The target is a glycosyltransferase from Pseudomonas, or possibly one domain of it.

Target sequence: MILVTVGTQLPFDRLIKAVERWAVANDYTNIMFQTGNSEYIPALGLVRKFIPAAELELLLYQAKLVVGHAGIGTIISCLSLRKPVVIMPRDFKLGEHRNDHQKATVSRLRYLKGVFAADSEFELEAVIESALQVAVSDVDTAFPKYAKETLVRHIRSRVL

The site spans several helices and neighbouring loops, including the target's T8–Q9, K49–E57, A70–L81, H97–L109 and K148–L160 stretches. The binder is a 63-residue helical miniprotein.

Starting binder: MKEQYEEIMKKLDELPETDEVEDLKEELEEAFEQYESGEMSPFLLSLTMPVLEALLEEIKENQ

Co-folded model of the target and the binder:
């Protein structure tokens, strides 16, 4: 399952549309879209506007790939679970964010193993394909060891 | 959580106002906003804030 998340800020229809185009081209339907305040509703997969944090954590655990906006919380959650993540930054000029902060996030984190950056929707298809080839051992776990152990206990309490 | 957020933000406010410092402030603010809106659990925030603090320490080492 691929999890697509745009966060809860301004609409990010551009990301949703780009992933849908890839999914149609590749006949891939096992996708959960978290659309937030976005107006576009994809014609395939499962669609939810809001996913409670506890349920979102379970979906992150189950996903083989996450495709999302470039929010640091999203990126850290994925890497902590050894999930490859494709990120695309929101763009201030397109009304997607109050500033270009997410472009700075991409620049800072794109070199971590397991992080795959698309600067725009035009690279997204190729970046998704590259990310789908990633083995779990290749995902960067530079984040604190304590945080990973706490996360595993938390997920176990919800799954079992 | 708010106490830890405020401590990290205070440390950032004590650094020179560079693009790197301002970007880290925005990242911390966004993570805390997600927590307050129910989109980020207390647990995920507890993973995120140590990473932000580690990034802060890297900035301080380059000062």
């Amino acid at each position: 399952m691929i999890l697509v998340t745009v966060g809860t800020q301004l609409p990010f229809d551009r990301l949703i549309k780009a992933v849908e185009r890839w999914a149609v081209a590749n006949d891939y339907t096992n996708i959960m879209f978290q659309t937030g305040n976005s107006e576009y509703i994809p014609a395939l997969g499962l669609v939810r506007k809001f996913i409670p944090a506890a349920e979102l954590e379970l979906l992150l655990y189950q996903a083989k790939l996450v495709v999302g906006h470039a929010g640091i919380g999203t990126i850290i959650s994925c890497l902590s679970l050894r999930k490859p993540v494709v990120i695309m930054p929101r763009d201030f000029k397109l009304g997607e964010h109050r500033n270009d902060h997410q472009k700075a996030t991409v620049s800072r984190l794109r070199y971590l193993k397991g992080v795959f950056a698309a600067d725009s929707e035009f690279e997204l298809e190729a970046v998704i394909e590259s990310a789908l080839q990633v083995a779990v051992s290749d995902v960067d776990t530079a984040f604190p060891k304590y945080a990973k152990e706490t996360l595993v206990r938390h997920i176990r309490s919800r799954v079992l | 959580m708010k106490e830890q957020y405020e401590e990290i933000m205070k440390k950032l406010d004590e650094l020179p106002e560079t693009d790197e410092v301002e970007d880290l402030k925005e990242e911390l603010e966004e993570a805390f906003e997600q927590y307050e809106s129910g989109e980020m659990s207390p647990f995920l925030l507890s993973l995120t804030m140590p990473v932000l603090e580690a990034l802060l320490e890297e900035i301080k080492e380059n000062q």

Nothing here is measured: every structure and every effect on binding is a computed prediction. Mutations are always in the binder, and each step is built on and compared with the best design so far. The starting design has no reliably placed binding mode.

## Step 1: P50->S

P50->S is predicted to bind better and is kept. The binder now adopts a defined pose, with S50, in helix 3, grazing target Y146 and L151. Such light contact explains little; more likely, removing a proline lets the helix form regular backbone hydrogen bonds.

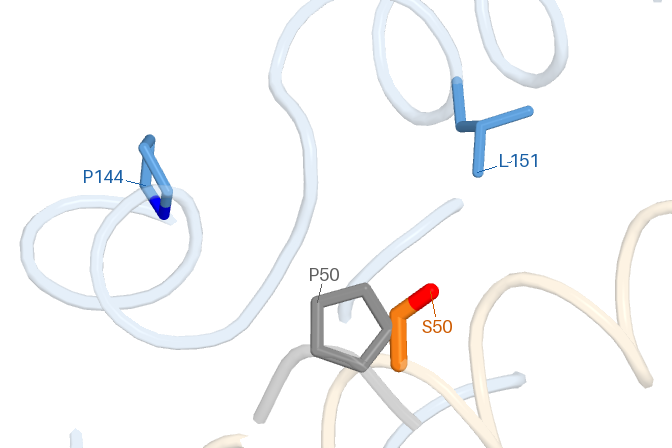
P50->S near target P144 and L151, with the old side chain gray, the new one orange and target residues blue. Each close-up shows one of several predicted models, with close polar atoms joined by dashes; the text counts only contacts that most of the models share.

## Step 2: M40->Q + T48->S

M40->Q + T48->S is predicted to bind far worse and is discarded. Previously, loop residue M40 brushes target A53 and G73, and T48 in helix 3 brushes target I72, G73 and I76. The variant has no dependable pose. Both mutations reduce nonpolar surface facing a nonpolar patch, so either could be responsible.

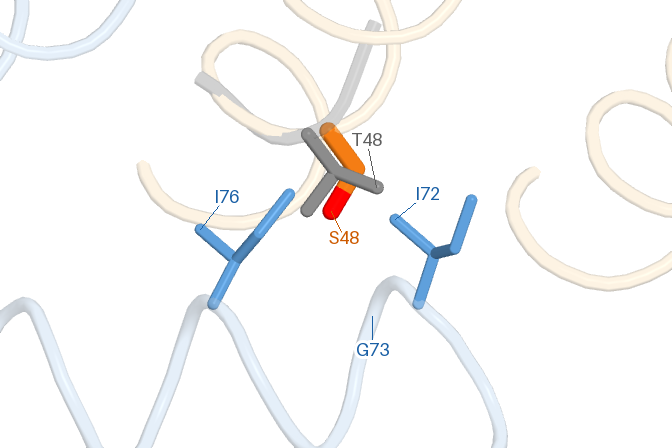
T48->S with target I72, G73 and I76.

## Step 3: E39->S + L44->M

With E39->S + L44->M, predicted binding is better, and both carry forward. Loop position 39 still rests against target F50. In helix 3, M44 reaches target I76 as well as S77, which leucine already touched. The longer, flexible side chain may fit this surface more closely, though its effect is not isolated.

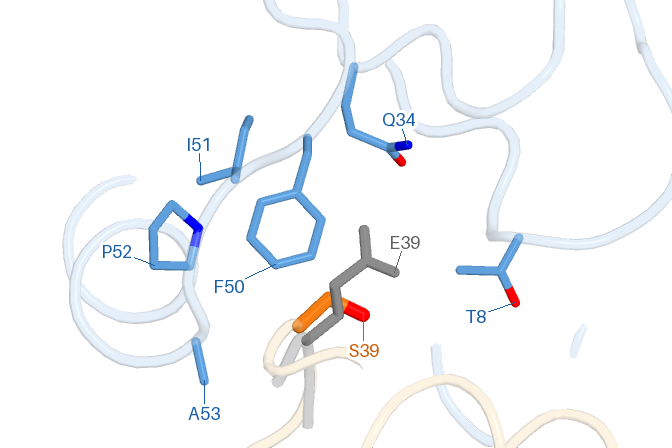
E39->S with target T8, F50, I51 and A53.

## Step 4: D23->L + S37->Y

D23->L + S37->Y, both in helix 2, is predicted to bind better and is retained. D23 formed a salt bridge with target K103 and hydrogen bonds to the backbone of target A104 and T105; L23 instead lies against target H101 and A104. Y37 only skims target F50. The pose shifts, and binder M44 trades target I76 for L81. Nonpolar contact may compensate for the lost polar bonds, which carry a cost in shedding water.

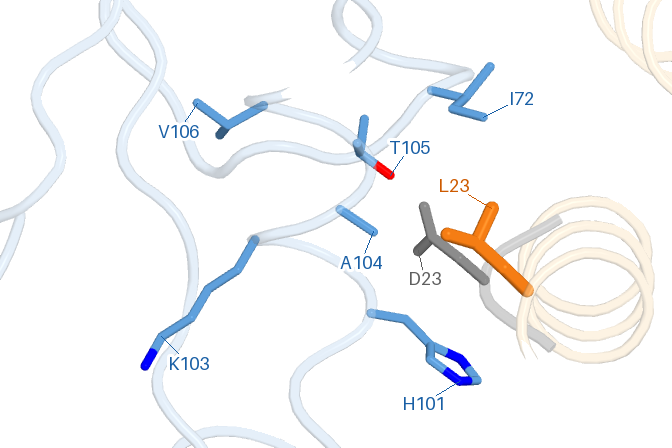
D23->L with target H101, K103, A104 and T105.

## Step 5: E26->Y + S39->E + L55->F

E26->Y + S39->E + L55->F is also predicted to bind better, becoming the best design so far. In helix 2, Y26 replaces hydrogen bonds to target N99 and H101 with packing against them. The restored E39 contacts target T8 and F50 and hydrogen-bonds to the target I51 backbone. In helix 3, F55 presses against target R108, which leucine only grazed.

As the pose shifts, binder E27 bonds with target T105 and R108, and binder E30 with the target I72 backbone. The broad aromatic faces plausibly help, but credit cannot be divided.

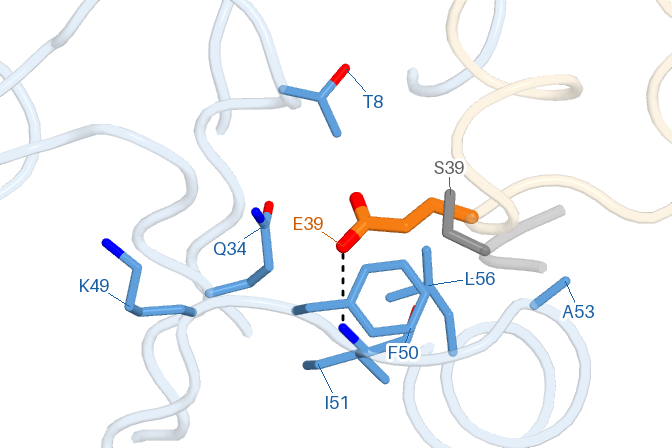
S39->E with target T8, F50, I51 and A53.

## Step 6: E39->L + F43->V + S50->D

Predicted binding is far worse for E39->L + F43->V + S50->D, which is dropped. L39 keeps the contacts with target T8 and F50 but loses the hydrogen bond to I51. In helix 3, the smaller V43 gives up phenylalanine's contact with target H154. D50 gains a salt bridge with target K148, which apparently cannot offset these losses and a shifted pose.

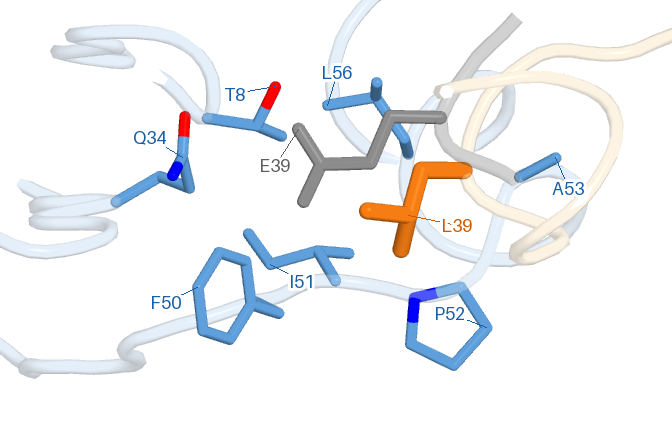
E39->L with target T8, F50 and I51.

## Step 7: E33->Q

E33->Q leaves predicted binding about the same and is not adopted. E33, in helix 2, hydrogen-bonds to target Q9, whereas Q33 has no persistent target contact. That bond therefore seems to contribute little.

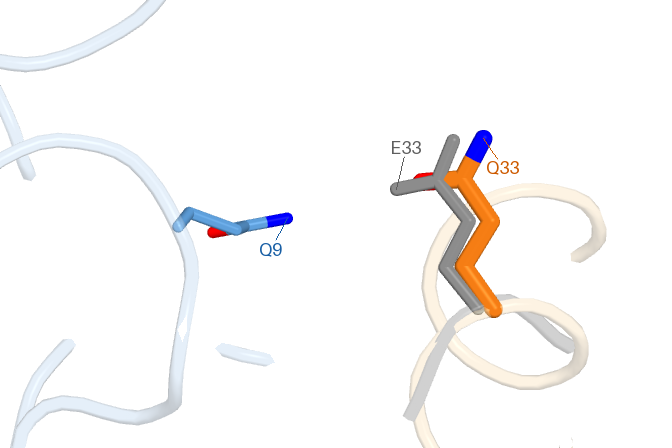
E33->Q with target Q9.

## Step 8: A31->V + M40->L

The A31->V + M40->L variant is predicted to bind better, and both mutations stay. V31 in helix 2 lightly touches target G73 in addition to I72. L40 sits loosely by target A53, G73 and S77, where methionine leaned on G73.

The clearer gains lie elsewhere: binder M44 reaches target S80, and binder L47 and S50 engage target K148. The branched side chains may help seat helix 3, but their own contacts do not explain the result.

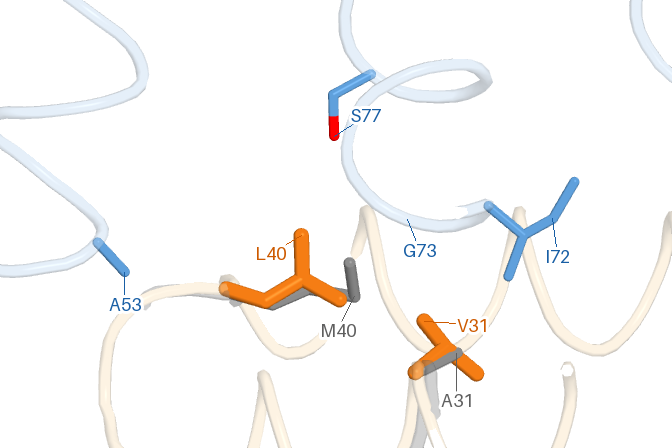
M40->L and A31->V with target A53, I72, G73 and S77.

## Step 9: L24->F + S41->Y

L24->F + S41->Y is predicted to bind far worse and is set aside. F24 in helix 2 loses leucine's faint contact with target R108. In the loop, S41 hydrogen-bonded to target E57; Y41 instead meets target I51, A53 and L56 in a different pose. One or both rings may be too bulky for the earlier arrangement.

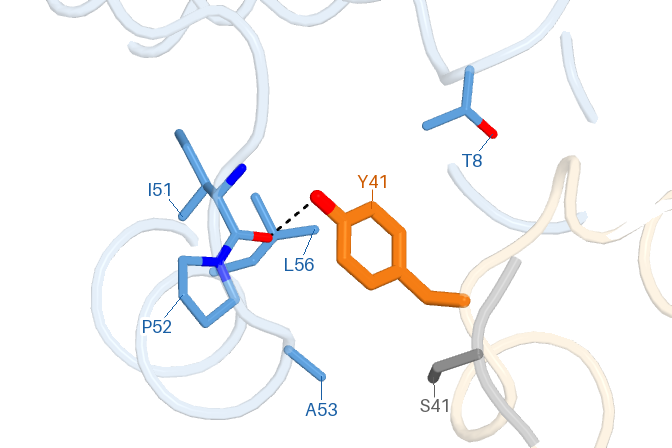
S41->Y with target I51, A53 and L56, the old binder superimposed on the new pose.

## Step 10: Y37->N

Y37->N makes little difference to predicted binding, so tyrosine stays. Y37 by now lies against target T8 and F50, which N37 only brushes. Binder E39 switches its hydrogen bond from the target I51 backbone to T8. The aromatic ring appears dispensable here.

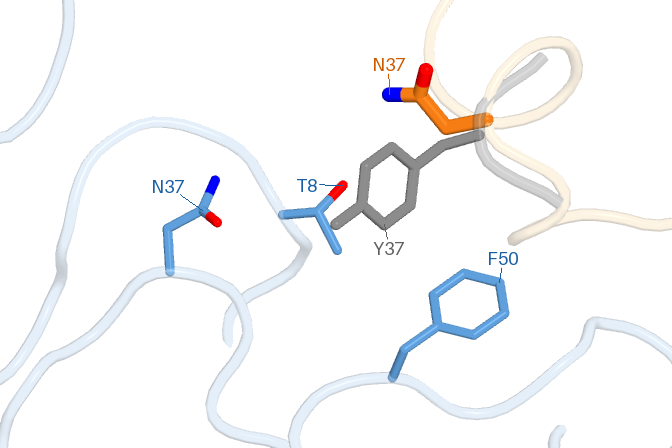
Y37->N with target T8, N37 and F50.

## Step 11: L52->I + E58->Q

L52->I + E58->Q, both in helix 3, is predicted to bind about equally well and is not kept. Either side chain at 52 just reaches target I72, while position 58 moves from target L160 to Y146. Binder L47 and S50 lose target K148, and F55 loses target I155, suggesting some tolerance along this helix.

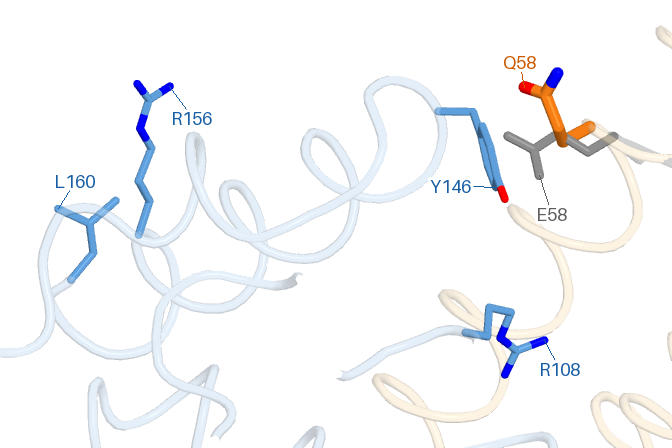
E58->Q with target R108, Y146, R156 and L160.

## Step 12: Q34->R + L40->F

For Q34->R + L40->F the prediction is far worse binding, and neither is retained. R34 in helix 2 hydrogen-bonds to target H69 and T74, and F40 fits against target L56 and G73, both replacing faint contacts. However, the pose shifts: binder Y26 leaves target N99, and binder E30 loses its bonds to target Q102 and the I72 backbone. The larger side chains may push helix 2 out of position.

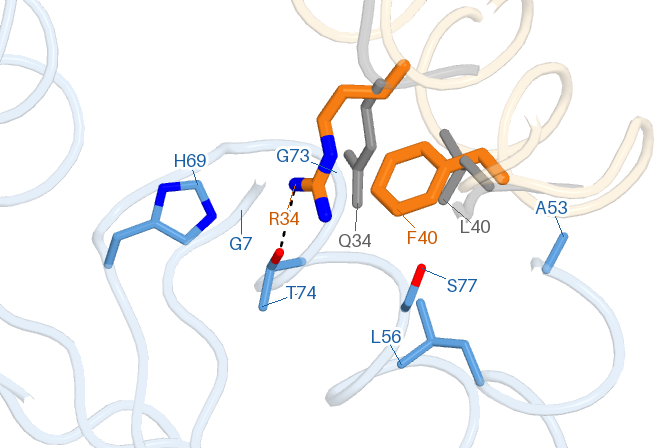
L40->F and Q34->R with target L56, H69, G73 and T74.

## Step 13: E33->K + E39->D

E33->K + E39->D is predicted to bind worse and is discarded. Position 33 only skims target Q9 before and after. The shorter D39 hydrogen-bonds to target T8 but no longer reaches F50 or the I51 backbone. The pose shifts, with the same Y26 and E30 losses as in step 12. Reduced reach at 39 or reversed charge at 33 could be the cause.

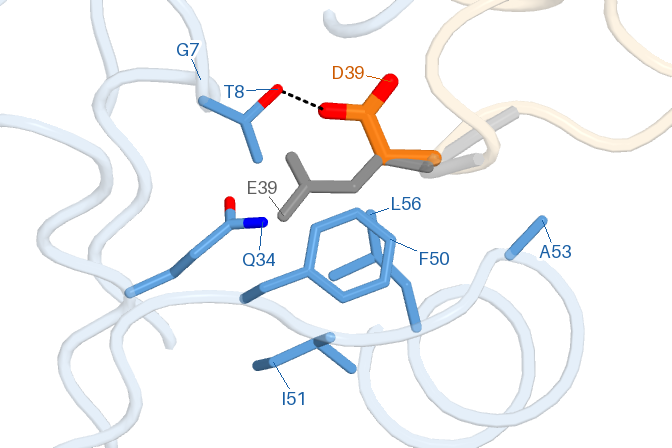
E39->D with target T8, F50 and I51.

## Step 14: Y26->D + S41->M

Y26->D + S41->M gives far worse predicted binding and is dropped. D26 exchanges ring packing for a salt bridge with target R98 and hydrogen bonds to target N99 and H101. M41 touches target A53 but forfeits serine's bond to target E57. Binder E30 again loses its two bonds. The new polar contacts seem a poor trade, although step 9 also casts suspicion on bulk at 41.

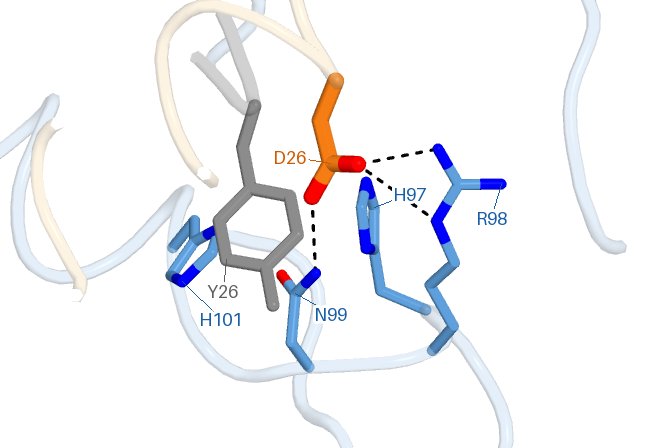
Y26->D with target H97, R98, N99 and H101.

## Step 15: G38->E + E39->R

G38->E + E39->R is predicted to bind worse and is not carried forward. Loop position 38 keeps its backbone-to-backbone hydrogen bond with target A53. R39 still contacts target T8 and F50 but lacks the I51 bond, and the Y26 and E30 losses of step 12 recur. Losing glycine's flexibility or reversing the charge at 39 may disturb the loop.

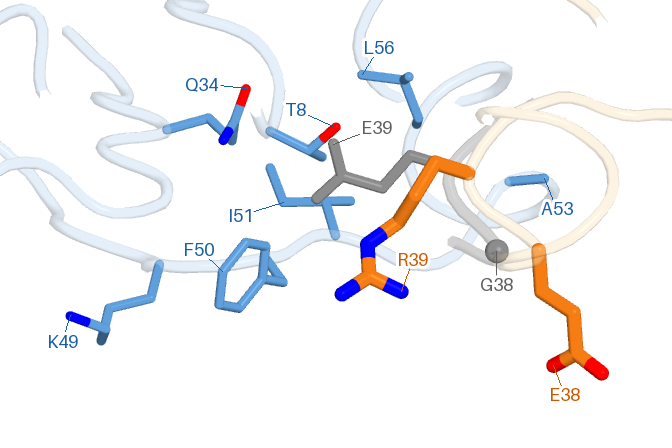
E39->R and G38->E with target T8, F50, I51 and A53.

## Step 16: E39->K + T48->I + L52->V

E39->K + T48->I + L52->V is predicted to bind far worse and is discarded. Beforehand, E39 engages target T8, F50 and I51, T48 nestles against target I72 and I76, and L52 grazes I72. The variant cannot be placed reliably, so no contacts identify the cause. Both variants that replace T48, one smaller and one larger, lose the pose, hinting at a close fit there.

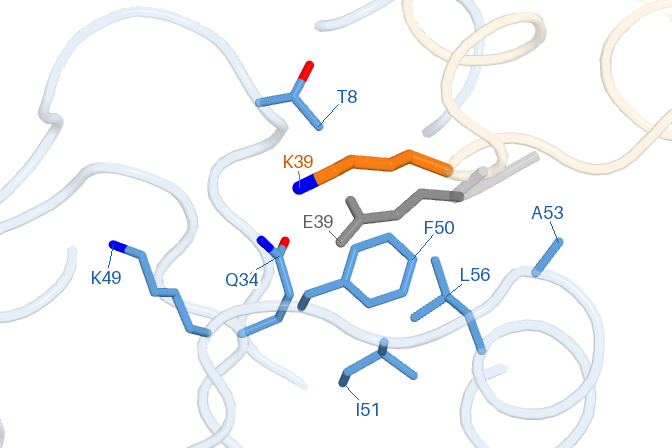
E39->K with target T8, F50 and I51, the variant superimposed on the earlier design's pose.

## Best design and target preferences

The best design overall comes from step 8 and carries D23->L + E26->Y + A31->V + S37->Y + M40->L + L44->M + P50->S + L55->F. It is predicted to bind far better than the start, with a confidently modelled interface.

Final binder: MKEQYEEIMKKLDELPETDEVELLKYELEEVFEQYEYGELSPFMLSLTMSVLEAFLEEIKENQ

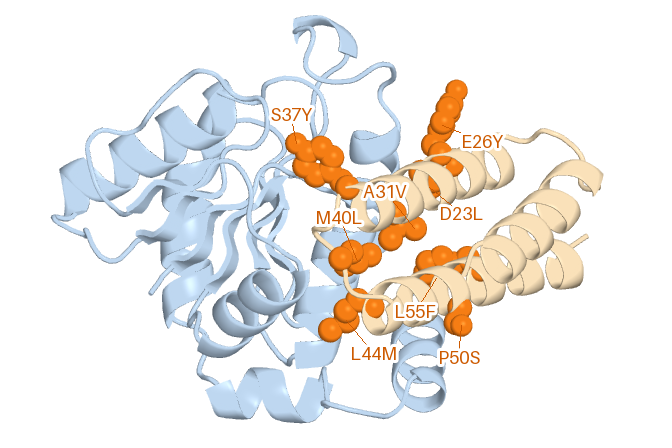
The final complex, with the target pale blue, the binder pale orange and side chains that differ from the start as orange spheres.

The predictions favor three contact regions, though most mutations came in groups and single-position preferences remain inferences. On binder helix 2, they favor nonpolar L23 and aromatic Y26 against target H101, A104 and N99. Alongside, E27 hydrogen-bonds to target T105, and E30 to target H101, Q102 and the I72 backbone.

In the binder loop, they favor G38 against the target A53 backbone, glutamate at 39 reaching target F50 and I51, a medium-sized nonpolar residue at 40, and small, polar S41 facing target E57.

On binder helix 3, they favor a largely nonpolar face: M44 against target S77, S80 and L81, then L47, T48 and V51 around target I76, and F55 against target R108, I155 and V159. Binder positions 33, 37, 52 and 58 tolerate the polar or conservative replacements tried in steps 7, 10 and 11.

The predictions disfavor proline at 50 and, more tentatively, replacing T48, a ring at 40, bulk at 41 and positive charge at 39. New salt bridges or hydrogen bonds are best avoided when they come at the expense of the contacts made by Y26 and E30.